# Designing a minibinder against a bacterial thioredoxin

A tryptophan sits in a loop just ahead of the paired cysteines of our target, a thiol reductase thioredoxin from Betaproteobacteria. Its broad aromatic ring offers a natural resting place for a binder, here a helical minibinder of 64 residues. All structures and binding effects below are predicted by computation, not measured.

Target sequence: MQLATGHELQNEDVQRHRGLLMLEFGTSWCGYCQAALPNIQTALENFPQVTHIKIEDGKGKRLGRLFSVKLWPTLILLKNGVEIDRLIRPANAEMIKMALSALCQAQQ

Starting binder sequence: NELKKKLYEFFKKVAENSDDIEEFIRRAMSHIDFFRAQNPGMSKEEFEKVFIRLLIEFIEEELQ

Predicted structure:
């Protein structure tokens, strides 16, 4: 069953997620988000165990507020629903790869 | 001009996705360096003055 047609991921879905999750908060029209796309894709190539979910943020978007997202893109790394780390406008794929490696090794 | 058109398209997107004028200005200003990097022929000071002037003009022309 789909979560719901046209609905965004809810906070309880994040908290119930078992495993490794990276939430990417941003928008399709944000230049920083567009520039980060290839770096994010490159970094994830060696981490198929990490679930990557893009989250629209902006007017009326509750999940970004709950995670206190202030700048786009913000990558939030979670293990079993617990935030382990976050990256704000990461400079390159290597910084993302380092954070993903640490996520895979985190004790939770 | 080309910069004005590009920035107005961006400002319109930010305005449509902001709850109020304060949020609009904050989000718009958070991208100043992104647009400056795309205009390396202008000094930092020149670009910032143009960006801010166009932001104020947009507010006066499109949000009033």
């Amino acid at each position: 069953m789909q979560l719901a047609t046209g609905h965004e991921l809810q906070n309880e879905d994040v908290q119930r997620h078992r495993g490794l999750l990276m939430l990417e908060f941003g928008t399709s029209w944000c230049g920083y988000c567009q520039a980060a796309l290839p770096n994010i894709q490159t970094a994830l190539e060696n981490f198929p165990q990490v679930t990557h979910i893009k989250i629209e943020d902006g007017k009326g978007k509750r999940l970004g507020r709950l995670f206190s997202v202030k700048l786009w893109p913000t990558l939030i790394l979670l293990k079993n629903g617990v935030e382990i780390d976050r990256l704000i406008r990461p400079a390159n794929a290597e910084m993302i790869k380092m954070a993903l490696s640490a996520l895979c090794q985190a004790q939770q | 001009n080309e910069l004005k058109k590009k920035l107005y398209e961006f400002f319109k997107k930010v305005a449509e996705n902001s709850d109020d004028i304060e949020e609009f200005i904050r989000r718009a200003m958070s991208h100043i360096d992104f647009f400056r990097a795309q205009n390396p022929g202008m000094s930092k000071e020149e670009f910032e003055k143009v960006f801010i002037r166009l932001l104020i003009e947009f507010i006066e022309e499109e949000l009033q």

The tryptophan is target W29, and F10, K13, V14 and N17 of the binder's first helix gather around it. The binder's second helix runs past target K70, W72, R89 and the stretch from C30 to Y32. Each candidate is built on the current lead and compared with it, beginning with the starting design.

## Candidate 1: K13V, N17F and D33L

Binder K13 and N17 lie against target W29, and N17 shares a backbone-to-backbone hydrogen bond with target K59. Binder D33, in the second helix, only grazes target Y32.

Once these mutations are made, the binder is predicted to grip far more loosely than the current lead. It has no reliable placement, so there are no new contacts to read. All three replacements are hydrophobic, but touching an aromatic ring evidently does not guarantee that a position welcomes such residues.

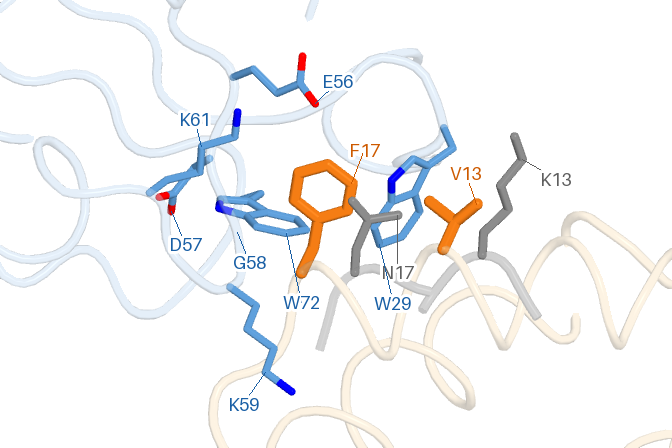
N17F and K13V near target W29, K59 and W72, with old side chains in gray, new ones in orange and target residues in blue. The close-ups each come from a single predicted structure, whose polar contacts are dashed; the text goes by what most predictions agree on, which may be fewer bonds.

## Candidate 2: K13N

Binder K13 rests on target W29, and asparagine is a shorter, uncharged replacement.

As far as predicted binding goes, K13N is detrimental, and the modelled position of the binder becomes uncertain. Lysine's long hydrocarbon stem may cover the ring in a way that this version of the binder depends on.

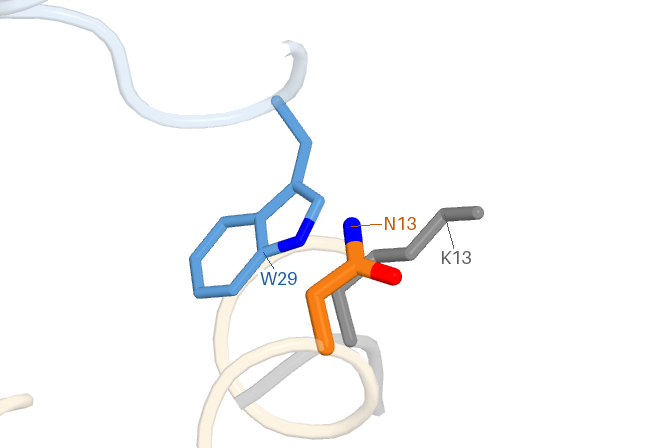
K13N beside target W29.

## Candidate 3: D33P

Binder D33, which just brushes target Y32, becomes proline.

If D33P is introduced, the predicted verdict for binding is impairment, with no dependable docking arrangement. Proline lacks the amide hydrogen needed for helical hydrogen bonding, so it may distort the turn between binder H31 and F34, both of which contact target Y32.

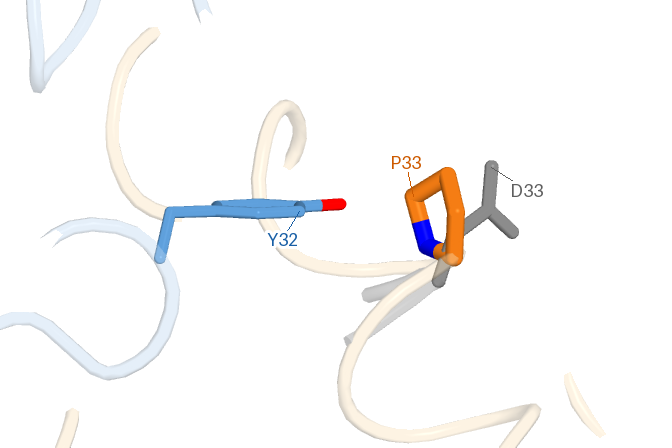
D33P beside target Y32.

## Candidate 4: K13Y

Tyrosine replaces the binder lysine that leans on target W29.

With K13Y in place, the binder is expected to hold the target much more loosely, and the prediction settles on no clear complex. Aromatic rings often pair well, but a rigid tyrosine may fit poorly where a flexible lysine can adapt.

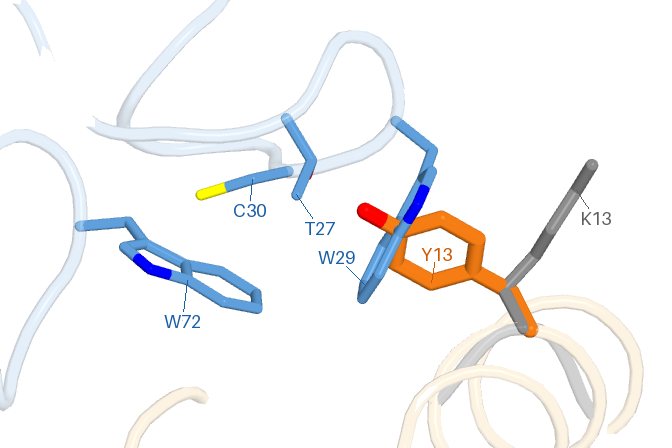
K13Y laid onto the earlier design's pose, near target T27, W29, C30 and W72.

## Candidate 5: K13I, R27F and F34S

Binder K13 touches target W29, and R27 touches target W72. Binder F34 covers target G31 and Y32, with a backbone hydrogen bond to Y32.

For predicted binding, this combination is strongly detrimental, and it yields no trustworthy geometry. Serine cannot cover the surface that phenylalanine does, which is a plausible cost, though the other two mutations may contribute.

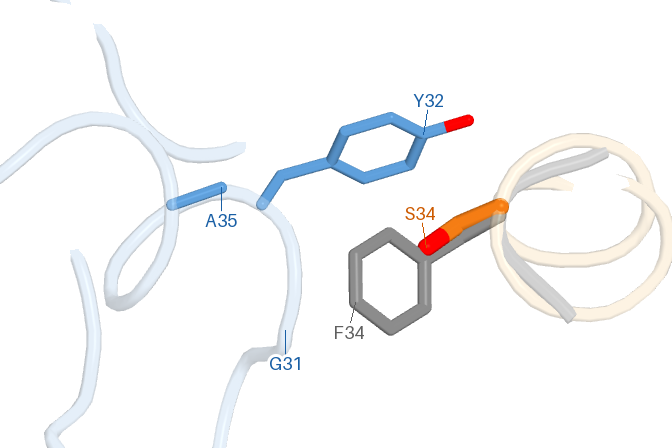
F34S laid onto the earlier design's pose, near target G31, Y32 and A35.

## Candidate 6: N17W, S18D and D33F

Binder N17 sits against target W29 and bonds to the backbone of K59. Binder S18, in the following loop, skims target K59, while D33 skims target Y32.

If all three are introduced, the computed verdict is severe impairment, and the binder cannot be placed with confidence. An aspartate near a lysine looks attractive, but any benefit may be outweighed by the two large rings.

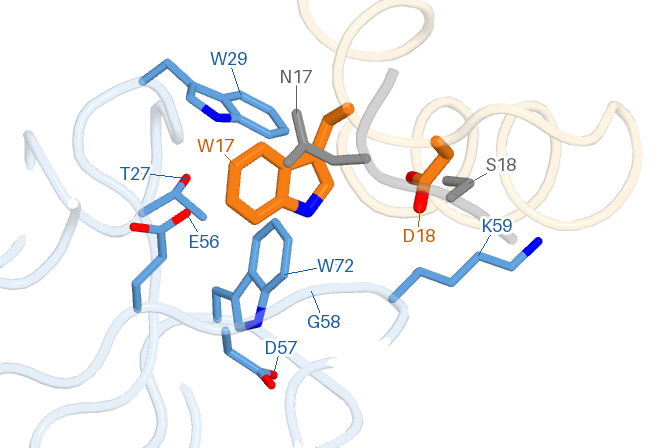
N17W and S18D near target W29, G58, K59 and W72.

## Candidate 7: K13N, R26Y and R27Y

Binder K13 contacts target W29. In the second helix, R26 donates a hydrogen bond to the backbone of target K70, and R27 lies along target W72.

Once these mutations are made, the binder is predicted to grip more tightly, and this candidate becomes the current lead. N13 still touches W29, and Y27 rests on W72. Y26 keeps the hydrogen bond to K70 and also nestles against that residue.

Tyrosine offers both a hydrogen bond donor and a flat surface, and removing two arginines may ease repulsion near target K70. Because K13N alone is unfavorable, the tyrosines probably supply the gain, although their separate shares are unknown.

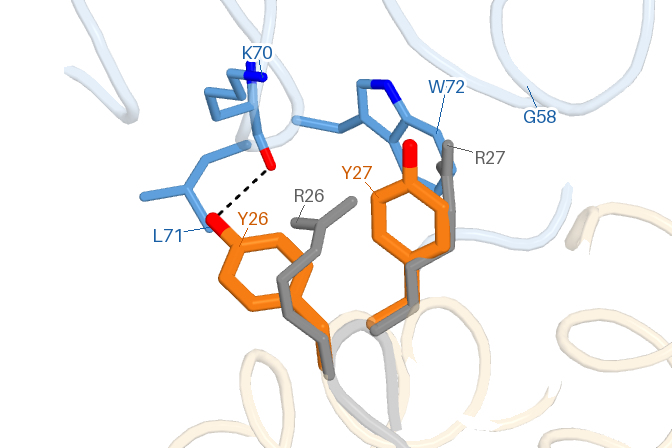
R27Y and R26Y near target K70, L71 and W72.

## Candidate 8: F10L, N13F and S30D

Binder F10 and N13 both meet target W29, while S30 makes a backbone hydrogen bond with target R89.

Where modelled binding is concerned, the set is highly detrimental and leaves the binder's location unresolved. Aspartate could in principle pair with R89, but shrinking one neighbor of W29 while enlarging another may spoil the fit around the ring.

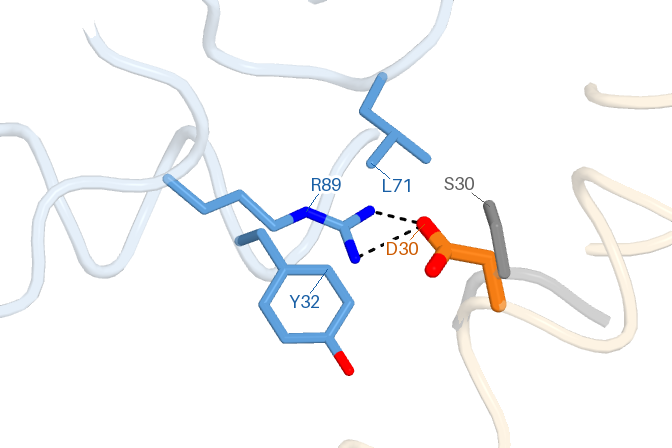
S30D near target Y32, L71 and R89.

## Candidate 9: Y26F, M29L and I52K

Binder Y26 touches target K70 and bonds to its backbone. Neither M29 in the binder's second helix nor I52 in its third makes lasting contact with the target.

With these introduced, the predicted verdict is major impairment, and no convincing complex emerges. Phenylalanine lacks the hydroxyl that can bond to K70, and a charge at position 52 might disturb the binder's own fold.

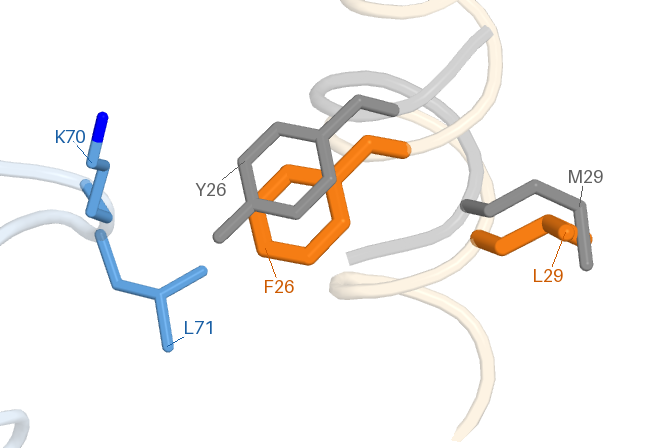
Y26F and M29L near target K70 and L71.

## Candidate 10: N17Y, H31F and F34H

Binder N17 contacts target W29 and K59. Binder H31 lies against target C30 and Y32, and F34 against G31 and Y32.

After these mutations, the expected grip is far looser than the current lead's, and the docking is uncertain. Phenylalanine, tryptophan and now tyrosine at position 17 all accompany large losses. This suggests limited room, although each comes with other mutations.

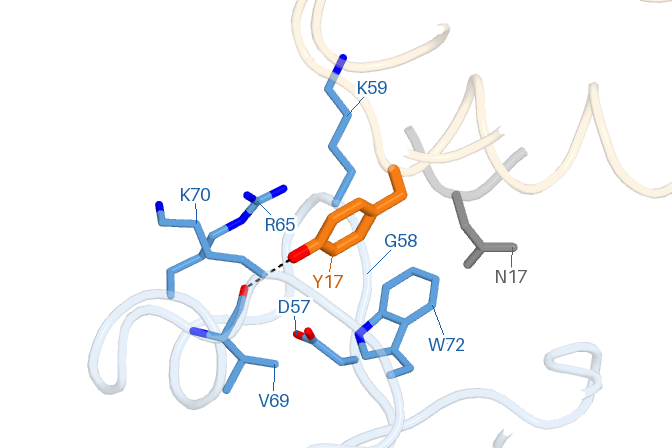
N17Y near target G58, K59, R65, K70 and W72.

## Candidate 11: D33F

Binder D33 has only a glancing contact with target Y32, and here it alone changes, to phenylalanine.

In terms of predicted binding, D33F is very detrimental, with no well-defined placement on the target. So faint an original contact does not explain so large a loss. Aspartate may support the local structure or help the helix face the target.

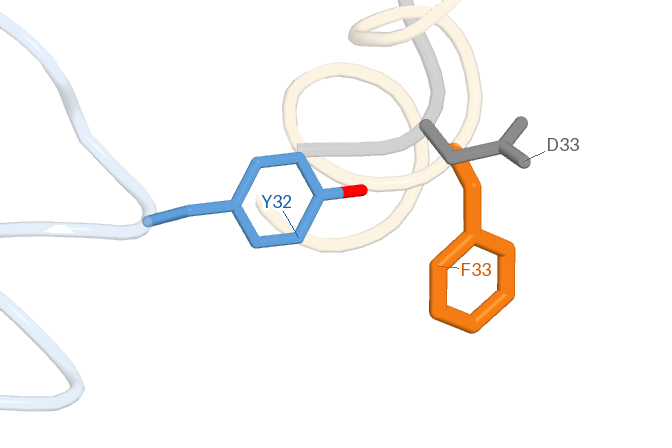
D33F beside target Y32.

## Candidate 12: V14T, Y27F and D33E

Binder V14 touches target W29, Y27 rests on target W72, and D33 lies at the edge of target Y32.

If these conservative mutations are introduced, the modelled verdict is severe impairment, and the binding geometry is unreliable. Threonine puts a hydroxyl against a largely nonpolar ring, which may be costly. However, the lost hydroxyl at 27 or the longer acid at 33 could also matter.

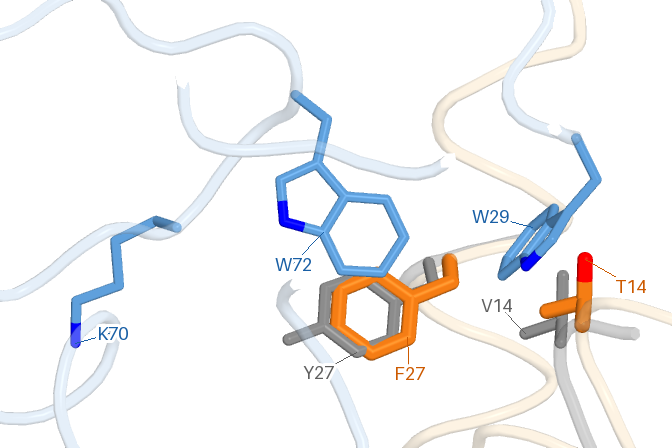
Y27F and V14T near target W29, K70 and W72.

## Candidate 13: E16R, D33R and F34M

Binder E16, in the first helix, lightly touches target K59, as D33 does target Y32. Binder F34 spreads over target G31 and Y32.

Once these are made, the binder is predicted to hold on much more weakly, without a clear docking position. Methionine is hydrophobic but lacks a flat face to lay over glycine. The two charge reversals may also count against this candidate.

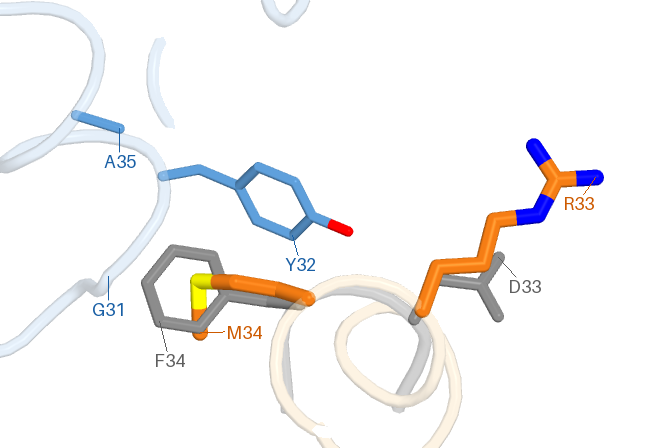
F34M and D33R near target G31, Y32 and A35.

## Candidate 14: E16K, S18A and I21L

Binder E16 and S18 both skim target K59, while I21, in the second helix, has no persistent target contact.

As far as predicted binding goes, the trio is beneficial, and it is carried forward as the current lead. K16 and A18 still only skim K59, and L21 stays clear of the target, so the contacts do not explain the gain. One possibility is that the mutations together steady the turn between the helices.

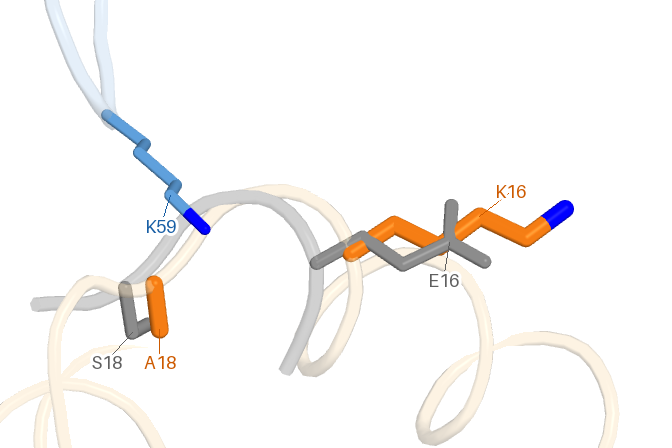
E16K and S18A beside target K59.

## Candidate 15: Y26F, H31Q and F34Y

Binder Y26 touches and hydrogen-bonds to target K70. Binder H31 meets target C30 and Y32, and F34 covers G31 and Y32.

If these mutations are introduced, the computed verdict is impairment. F26 touches K70 and L71 but loses the hydrogen bond, while Q31 keeps Y32 but loses C30. Y34 preserves the contacts of F34, including its backbone hydrogen bond. The lost interactions at 26 and 31 are therefore the likelier causes.

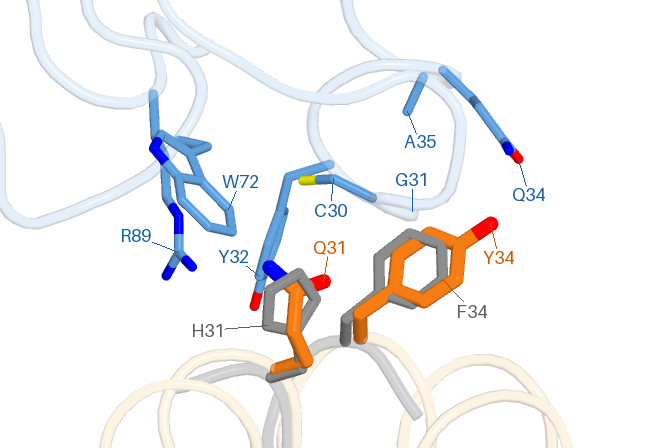
H31Q and F34Y near target C30, G31, Y32 and R89.

## Candidate 16: N17A

Binder N17 lies against target W29 and shares a backbone-to-backbone hydrogen bond with target K59.

Once N17A is made, the binder is predicted to grip more tightly, and this candidate becomes the current lead. A17 retains both interactions, since a bond between backbones needs no polar side chain. Alanine favors helices, and its small methyl group probably allows a close approach, consistent with the losses accompanying large rings here.

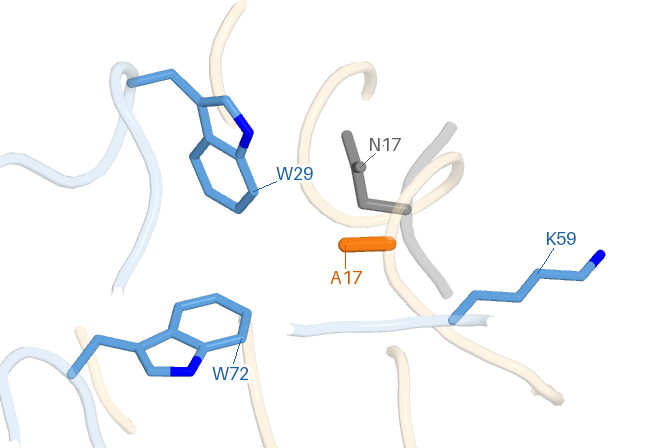
N17A near target W29, K59 and W72.

## What this target wants from a binder

The best design overall is candidate 16, which carries K13N, E16K, N17A, S18A, I21L, R26Y and R27Y. It is predicted to bind far better than the starting design, with a confidently modelled interface.

Final binder sequence: NELKKKLYEFFKNVAKAADDLEEFIYYAMSHIDFFRAQNPGMSKEEFEKVFIRLLIEFIEEELQ

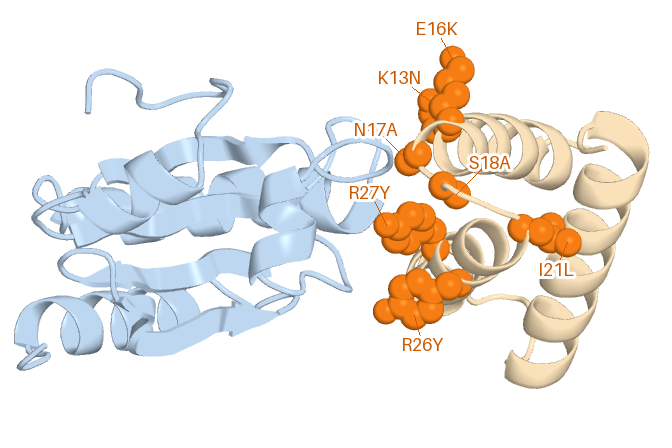
The final complex, with the target in pale blue, the binder in pale orange and side chains that differ from the start as orange spheres.

Around target W29, the predictions favor nonpolar F10 and V14 with a small alanine at binder position 17, whose backbone bonds to target K59. Position 13 depends on context: asparagine is unfavorable alone but tolerated alongside Y26 and Y27. In the final model, the unmutated binder D19 also touches target K59 and forms a salt bridge with target R65.

Along the second helix, the predictions favor a ring with a hydrogen bond donor at 26 for target K70, and tyrosine at 27 for target W72. They support keeping S30 by target R89, H31 against target C30 and Y32, and an aromatic ring at 34 over target G31 and Y32, though these positions are only ever varied in combinations.

The predictions argue against bulky or hydrophobic replacements at binder positions 13 and 17, and against removing the hydroxyl of Y26. They also favor leaving D33 alone: despite its faint contact, every candidate that replaces it is predicted to bind more weakly.